The target is a bacterial 2-dehydro-3-deoxy-D-gluconate 5-dehydrogenase.

Target sequence: MAEYGRIDVLINNAGTWRGDDAEKVTTEDWKEVIDVNLTGPFIVSREVGKVMLRQGKGSIINIGSMSGMIVNTPQTQCAYNASKGGLIMLTKSMATEWATRGVRVNCLCPGYMRTEMSEDRYRRRDPAIERWFSMTPMGRSGVTDELMGAAVYLASDASSFVTGTTLLVDGGYTAW

Starting minibinder: MEDIKRLFSASMRLVEASGIKQGPILYNEEKKRVVLYYRDGNEEKVREFDDVDELVEAVNEIIEEKRRQ

Backbone model:
């Protein structure tokens, strides 16, 4: 970290998911989800933030989830939701502390995304997929290419007056 | 702008690779250098690239390697 010189953009794209009913989640699984999704981004943002504060400029993008703002259905995933909710508040905290020193901190929050790994489920129209569509105003999941514009926006001076925000890319899921 | 799109796209592809946990990505705009952190199983990895092309090539190799497993 300290040996890399200038750092203009940090993307915290770490993520792990463990789903289970809340009463069945083990402490070990809970800790792992929190460590990866929340503690890790904090540690990295703290160290990179020191560099960016010295520079007087930088952009930190935390990859969150709409699950940090709402409770999904039908899957149960309380540790994941808690970790992403925490990441949103961490984003706001660092953003407000660093705002006058040129470092912006924002959270990009995807909704349901159609990926190569999940493609087969979408083609078969699994019941969960149909439910996600019915709960998404645009009537479909997004594709990962549809996140790129938001990432570029938050990374660049196009968003110079944007800090502490949660930018939802979710097809309207959280707007209902 | 193009570099940010490409590095983010590569990161999203890597996140889906079996046995890989994506970590942070650091980008130096002036020198076009990228630092990628990830975990392969229990092994933490740090890769430094002179440009985004090198990053994309490395991600392709990692994904292909994991498909063989």
């Amino acid at each position: 970290m300290a040996e890399y010189g200038r750092i203009d953009v940090l993307i915290n794209n770490a993520g792990t998911w463990r789903g289970d009913d809340a009463e069945k989640v083990t402490t070990e699984d809970w800790k792992e989800v929190i460590d990866v999704n929340l503690t890790g981004p904090f540690i990295v943002s703290r160290e990179v933030g020191k560099v960016m504060l010295r520079q007087g400029k930088g952009s930190i993008i935390n990859i969150g989830s709409m699950s940090g703002m709402i409770v999904n259905t039908p899957q149960t995933q309380c540790a994941y939701n808690a970790s992403k909710g925490g990441l949103i508040m961490l984003t706001k905290s660092m953003a407000t502390e660093w705002a006058t020193r040129g470092v912006r901190v924002n959270c990009l929050c995807p909704g349901y995304m159609r990926t190569e790994m999940s493609e087969d489920r979408y083609r078969r129209r699994d019941p969960a997929i149909e439910r996600w569509f019915s709960m998404t105003p645009m009537g479909r999941s997004g594709v990962t290419d549809e996140l790129m514009g938001a990432a570029v926006y938050l990374a660049s001076d196009a968003s110079s007056f944007v800090t502490g925000t949660t930018l939802l890319v979710d097809g309207g899921y959280t707007a209902w | 702008m193009e570099d940010i799109k490409r590095l983010f796209s590569a990161s999203m592809r890597l996140v889906e690779a079996s046995g890989i946990k994506q970590g942070p990505i650091l980008y130096n705009e002036e020198k076009k250098r990228v630092v990628l952190y990830y975990r392969d199983g229990n092994e933490e990895k740090v890769r430094e690239f002179d440009d985004v092309d090198e990053l994309v090539e490395a991600v392709n190799e990692i994904i292909e390697e994991k498909r063989r497993q």

However plausible they look, the structures and binding effects that follow are all computed, not measured.

We begin with N42D, which is computed to be neutral. Neither asparagine nor aspartate in this binder loop holds a steady contact with the target, so the new charge has no apparent partner. The starting design remains the current lead.

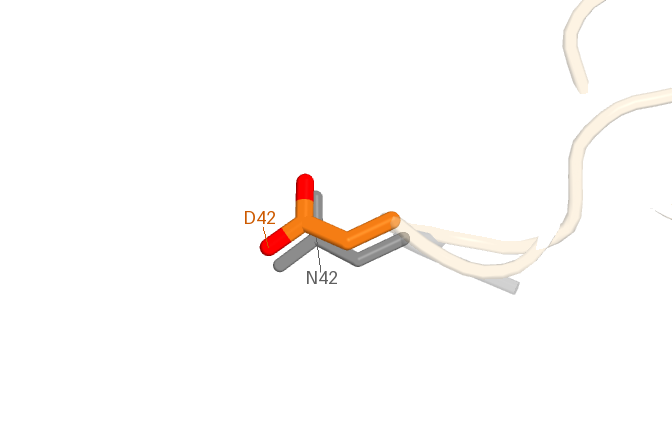
The N42D edit, with no target residue near enough to draw; close-ups show old side chains in gray, new ones in orange and target residues in blue. Each close-up shows one of several predicted models, with close polar atoms joined by dashes; the description keeps to bonds found in a majority of the models.

The next step pairs Y27N with E48R, and is expected to reduce affinity sharply. In the current lead, Tyr27 of the first strand makes backbone hydrogen bonds with target Asp8 and Val9 and rests against Val9, while Glu48 of the third strand hydrogen-bonds to target Tyr4. The edited binder cannot be placed reliably on the target. Either edit could be responsible, and we drop both.

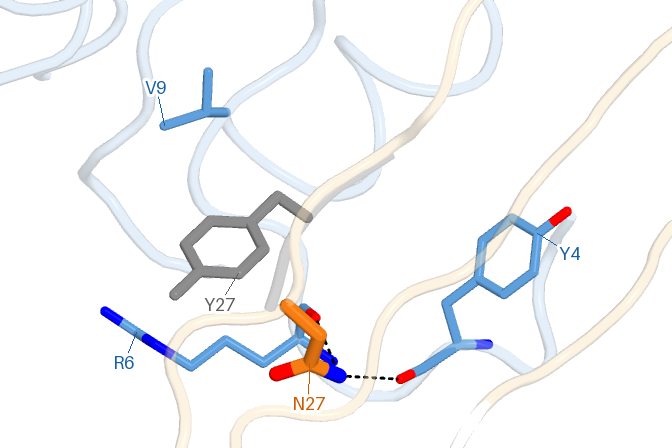
Y27N, shown with target Tyr4, Arg6 and Val9.

S9Y leaves the score essentially unchanged. Ser9, in the binder's first helix, only grazes target Met148, whereas tyrosine lies against both Met148 and Thr144. The extra contact brings no evident gain, so serine stays.

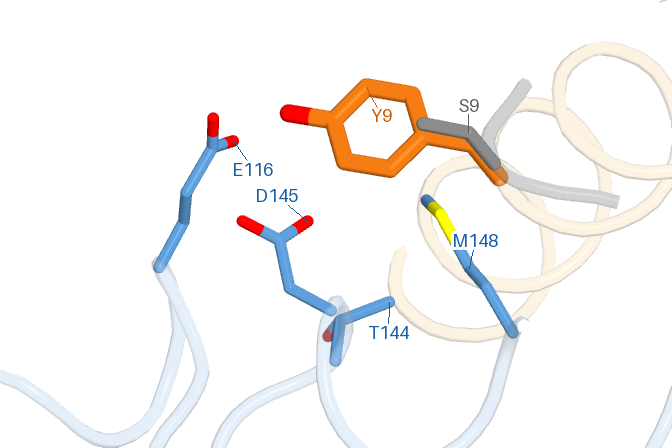
S9Y, shown with target Glu116, Thr144, Asp145 and Met148.

Together, L7A and V35L are computed to be unfavorable. In the first helix, alanine gives up Leu7's light touch on target Ile11; in the second strand, leucine meets target Tyr4 just as Val35 does. Binder Ile4 and Phe8 also lose target Val152 and Leu147, respectively. The helix may sit less snugly, but we cannot separate the edits, and neither is kept.

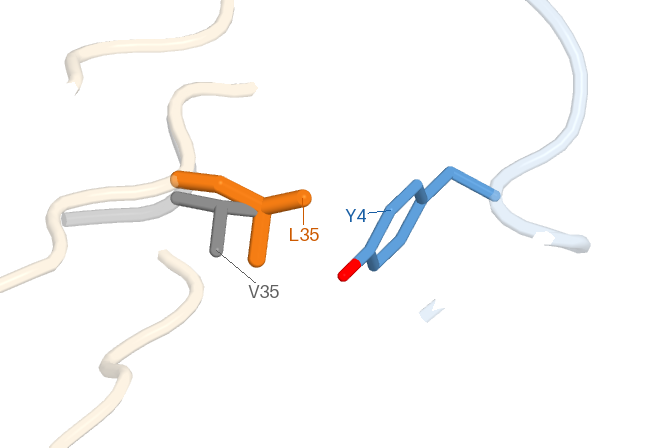
V35L, shown with target Tyr4.

With Y37F, predicted affinity hardly moves. Tyr37, on the binder's second strand, brushes target Met1 and Tyr4, and phenylalanine settles more fully against Tyr4. The hydroxyl seems dispensable, but removing it does not displace the current lead.

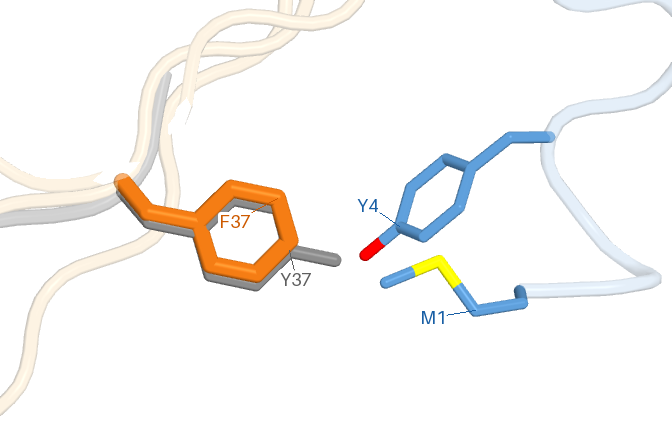
Y37F, shown with target Met1 and Tyr4.

Now take E29R with V34P, a pair that is superior by the score. Binder Glu29, in the loop after the first strand, puts a negative charge beside target Asp8. Arginine keeps the backbone hydrogen bond to Asp8, removes the like-charge pairing and adds a hydrogen bond to the backbone of target Ala155. In the second strand, Val34 has no steady contact and proline only skims target Tyr4. Relief of repulsion is an attractive explanation, though neither edit is tested alone. Both enter the current lead.

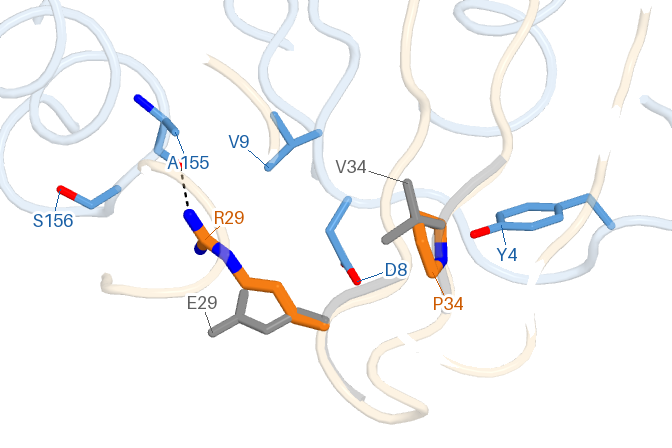
E29R and V34P, shown with target Tyr4, Asp8, Val9, Ala155 and Ser156.

Combining M1I with F8Y is computed to be strongly unfavorable. Binder Met1 lies on target Val152, and Phe8 reaches from the first helix into a pocket of target Ile11, Ile63, Leu108, Leu147, Met148 and Ala151. After the edits, no dependable binding arrangement emerges. Burying a hydroxyl among those nonpolar side chains could be costly, although the branched isoleucine may contribute too. We discard the pair.

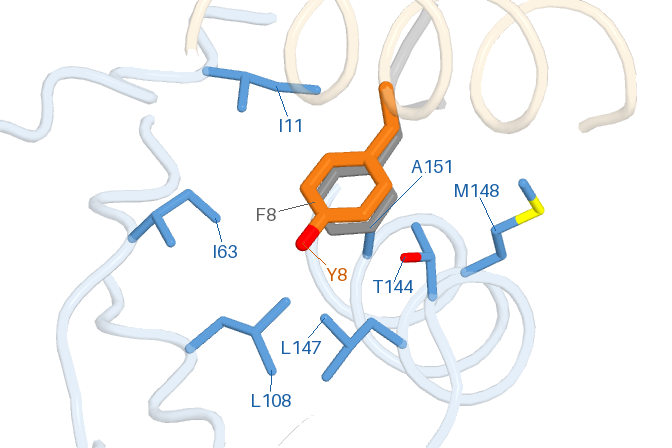
F8Y, shown with target Ile11, Ile63, Leu108, Leu147, Met148 and Ala151.

Y27N on its own is far inferior by the score. In the current lead, Tyr27 bonds to target Asp8 and Val9 through its backbone, and with asparagine the placement of the binder again becomes uncertain. So this edit alone suffices to do the damage. Asparagine could make the same backbone bonds, so the contacts do not explain why; perhaps the ring supports the strand or the binder's fold. Tyrosine stays.

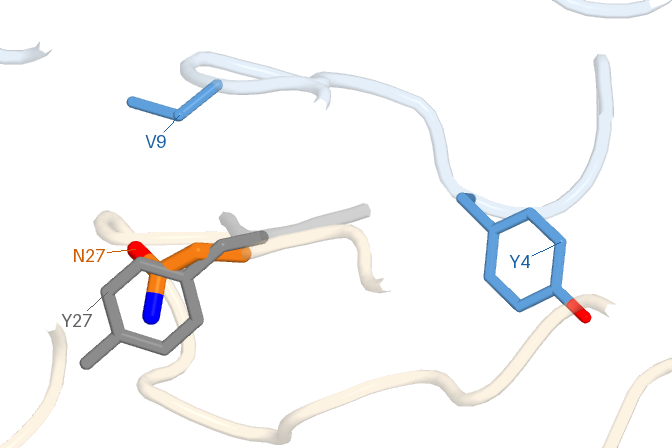
Y27N, shown with target Tyr4 and Val9.

The following step, Y37L, is expected to enhance affinity. Leucine touches target Met1, as Tyr37 now does, while binder Leu26 gains contact with target Tyr4 and binder Phe8 loses target Ile63. Since phenylalanine made little difference earlier, the benefit may come from a smaller, nonaromatic side chain letting the strands settle. Leu37 joins the current lead.

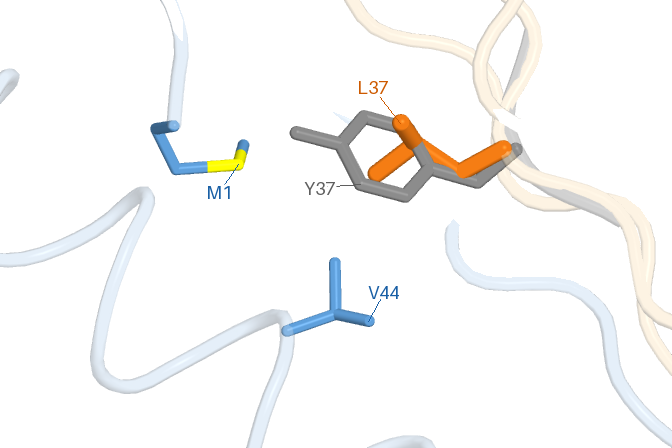
Y37L, shown with target Met1 and Val44.

For Y27M with N28D, the computed effect is very unfavorable. The binder's Tyr27 pairs with target Asp8 and Val9, and its Asn28 rests on target Arg6 and hydrogen-bonds to that residue's backbone. The variant yields no trustworthy complex. That fits a need for the ring at position 27, but aspartate also removes a hydrogen-bond donor and adds a charge near target Asp8. Neither edit is retained.

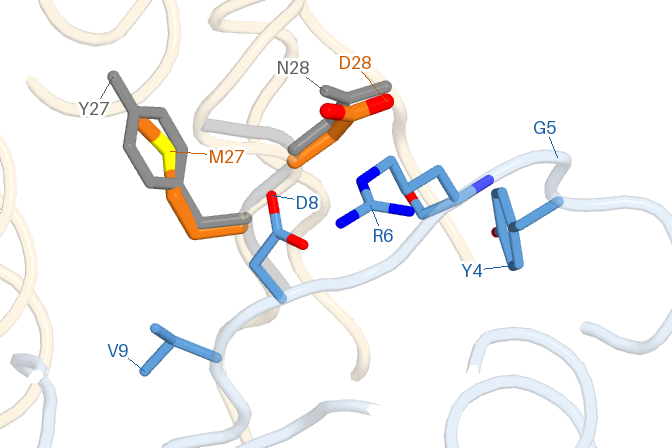
Y27M and N28D, shown with target Tyr4, Gly5, Arg6, Asp8 and Val9.

F8I is expected to reduce affinity. Isoleucine keeps target Ile11, Met148 and Ala151 and picks up Ile63, but loses Leu108 and Leu147. Being nonpolar is apparently not enough: the shorter, branched side chain probably fills the pocket less well than the ring. We keep Phe8.

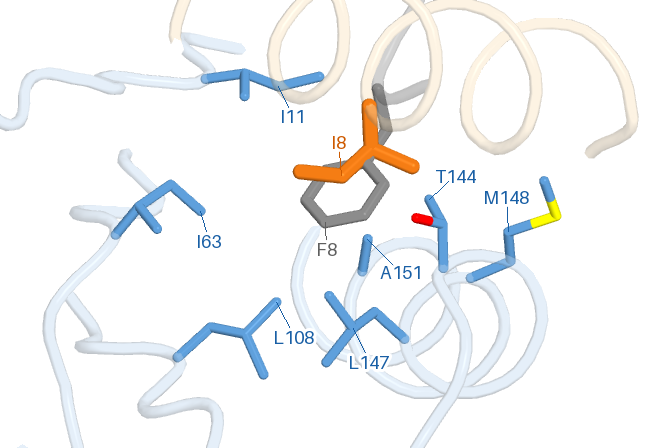
F8I, shown with target Ile11, Ile63, Leu108, Leu147, Met148 and Ala151.

Next come P24S and N42D, computed to be favorable together. Pro24, in the binder's first strand, leans on target Val44. Serine instead hydrogen-bonds to target Asn12 and the backbone of Asn13, while binder Leu37 takes over the Val44 contact. Position 42 still has no steady partner, and N42D alone was neutral in the starting design, so serine's polar fit is the likelier cause. Both edits are carried forward.

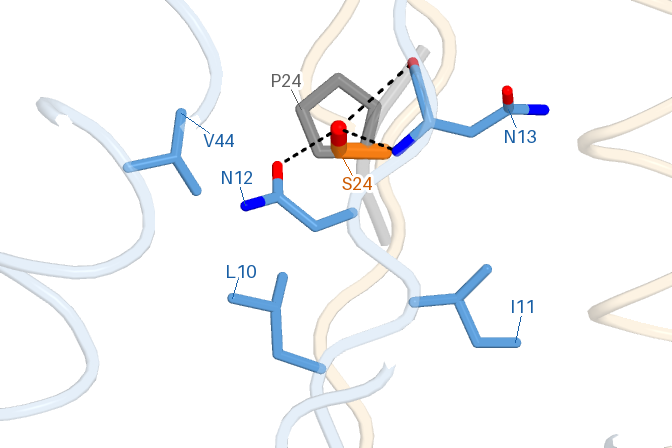
P24S, shown with target Leu10, Ile11, Asn12, Asn13 and Val44.

By the score, I4L with F8Q is greatly inferior. In the first helix, leucine keeps Ile4's contacts with target Val9 and Ala155 but loses Val152. Of the target pocket around Phe8, glutamine retains only Ala151. Binder Ser11 and Ser24 also each lose a hydrogen bond to target Asn13. A polar amide in an oily pocket is the natural suspect, though the edits are not separated. The current lead stands.

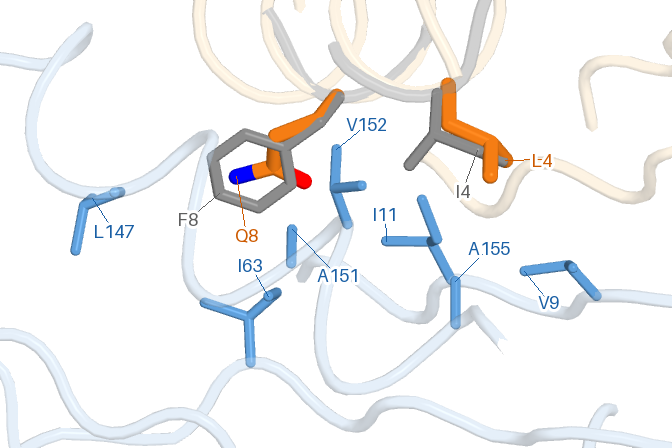
I4L and F8Q, shown with target Val9, Ile11, Ile63, Leu147, Ala151, Val152 and Ala155.

A17G is computed to be unfavorable. Ala17, just past the binder's first helix, has no steady target contact, and glycine comes only marginally against target Met117. The contacts offer little explanation; glycine may loosen the end of the helix. Alanine remains.

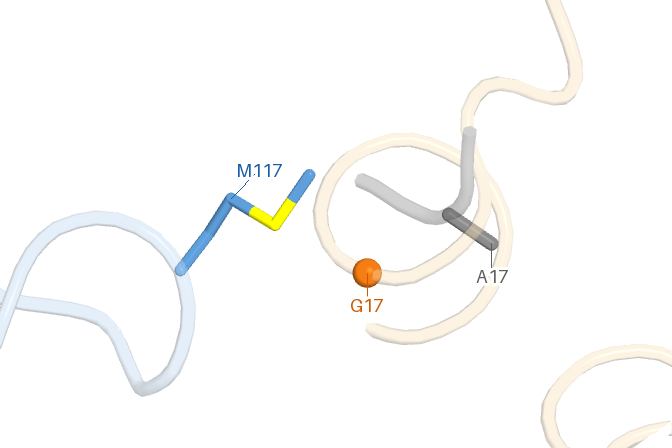
A17G, shown with target Met117.

The step combining E16D and K31R is expected to leave affinity about the same. Binder Glu16 lies against target Met117 at the end of the first helix. The shorter aspartate keeps that contact and adds hydrogen bonds to target Thr115 and the Met117 backbone. Loop position 31 makes no steady contact as lysine or arginine. The added bonds yield no net gain, and we adopt neither edit.

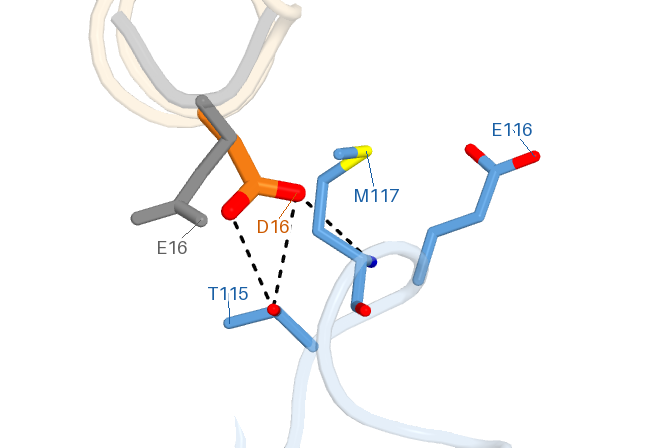
E16D, shown with target Thr115, Glu116 and Met117.

V15A with E48D is inferior by the score. Both shorten a binder side chain: alanine retains only a trace of Val15's contact with target Asn13, and aspartate no longer holds target Tyr4 as Glu48 does. Binder Ser24 also loses its bond to the Asn13 backbone. Lost reach at either position could account for the result, and both edits are set aside.

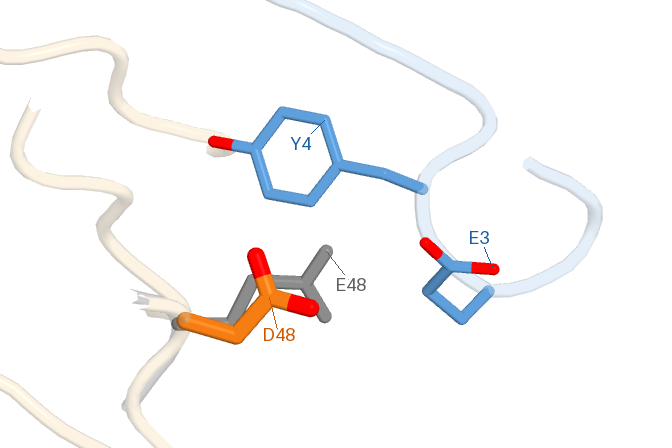
E48D, shown with target Glu3 and Tyr4.

The best design overall therefore carries P24S, E29R, V34P, Y37L and N42D. It is far superior to the start by the score, and its interface is predicted with confidence.

Final sequence: MEDIKRLFSASMRLVEASGIKQGSILYNREKKRPVLLYRDGDEEKVREFDDVDELVEAVNEIIEEKRRQ

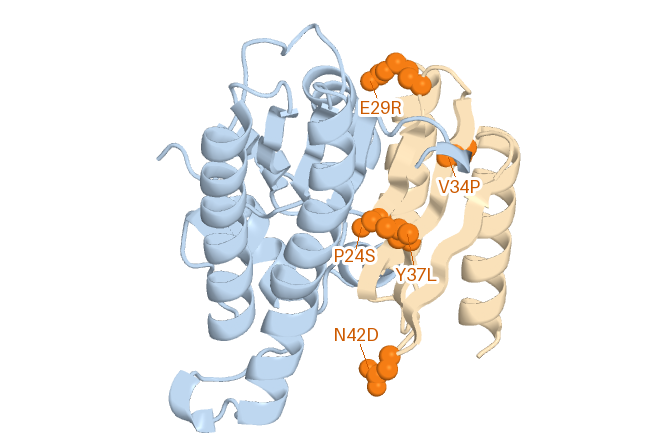
The whole final complex, with the target pale blue, the binder pale orange and side chains that differ from the start as orange spheres.

So what does this target want? The predictions favor a binder whose helix covers a nonpolar patch while a strand pairs with the target's backbone. On the helix, they favor phenylalanine at position 8, filling the pocket around target Leu108, Leu147 and Ala151, with Ile4 against target Val9, Val152 and Ala155. Along the strand, binder Gly23, Ile25 and Tyr27 bond to target Asn13, Ile11, Val9 and Asp8, and Leu26 supplies nonpolar contact with target Ile7, Leu10 and Val48.

Around that core, the predictions favor tyrosine at binder position 27 and leucine over an aromatic ring at 37. Judging from paired edits, they also favor a small hydrogen-bonding side chain at 24, facing target Asn12 and Asn13, and arginine over an acid at 29, beside target Asp8. They argue against smaller or more polar replacements for Phe8, asparagine at 27, glycine at 17, and shortening Val15 and Glu48 together. Extra contacts at positions 9 and 16 bring no clear predicted benefit.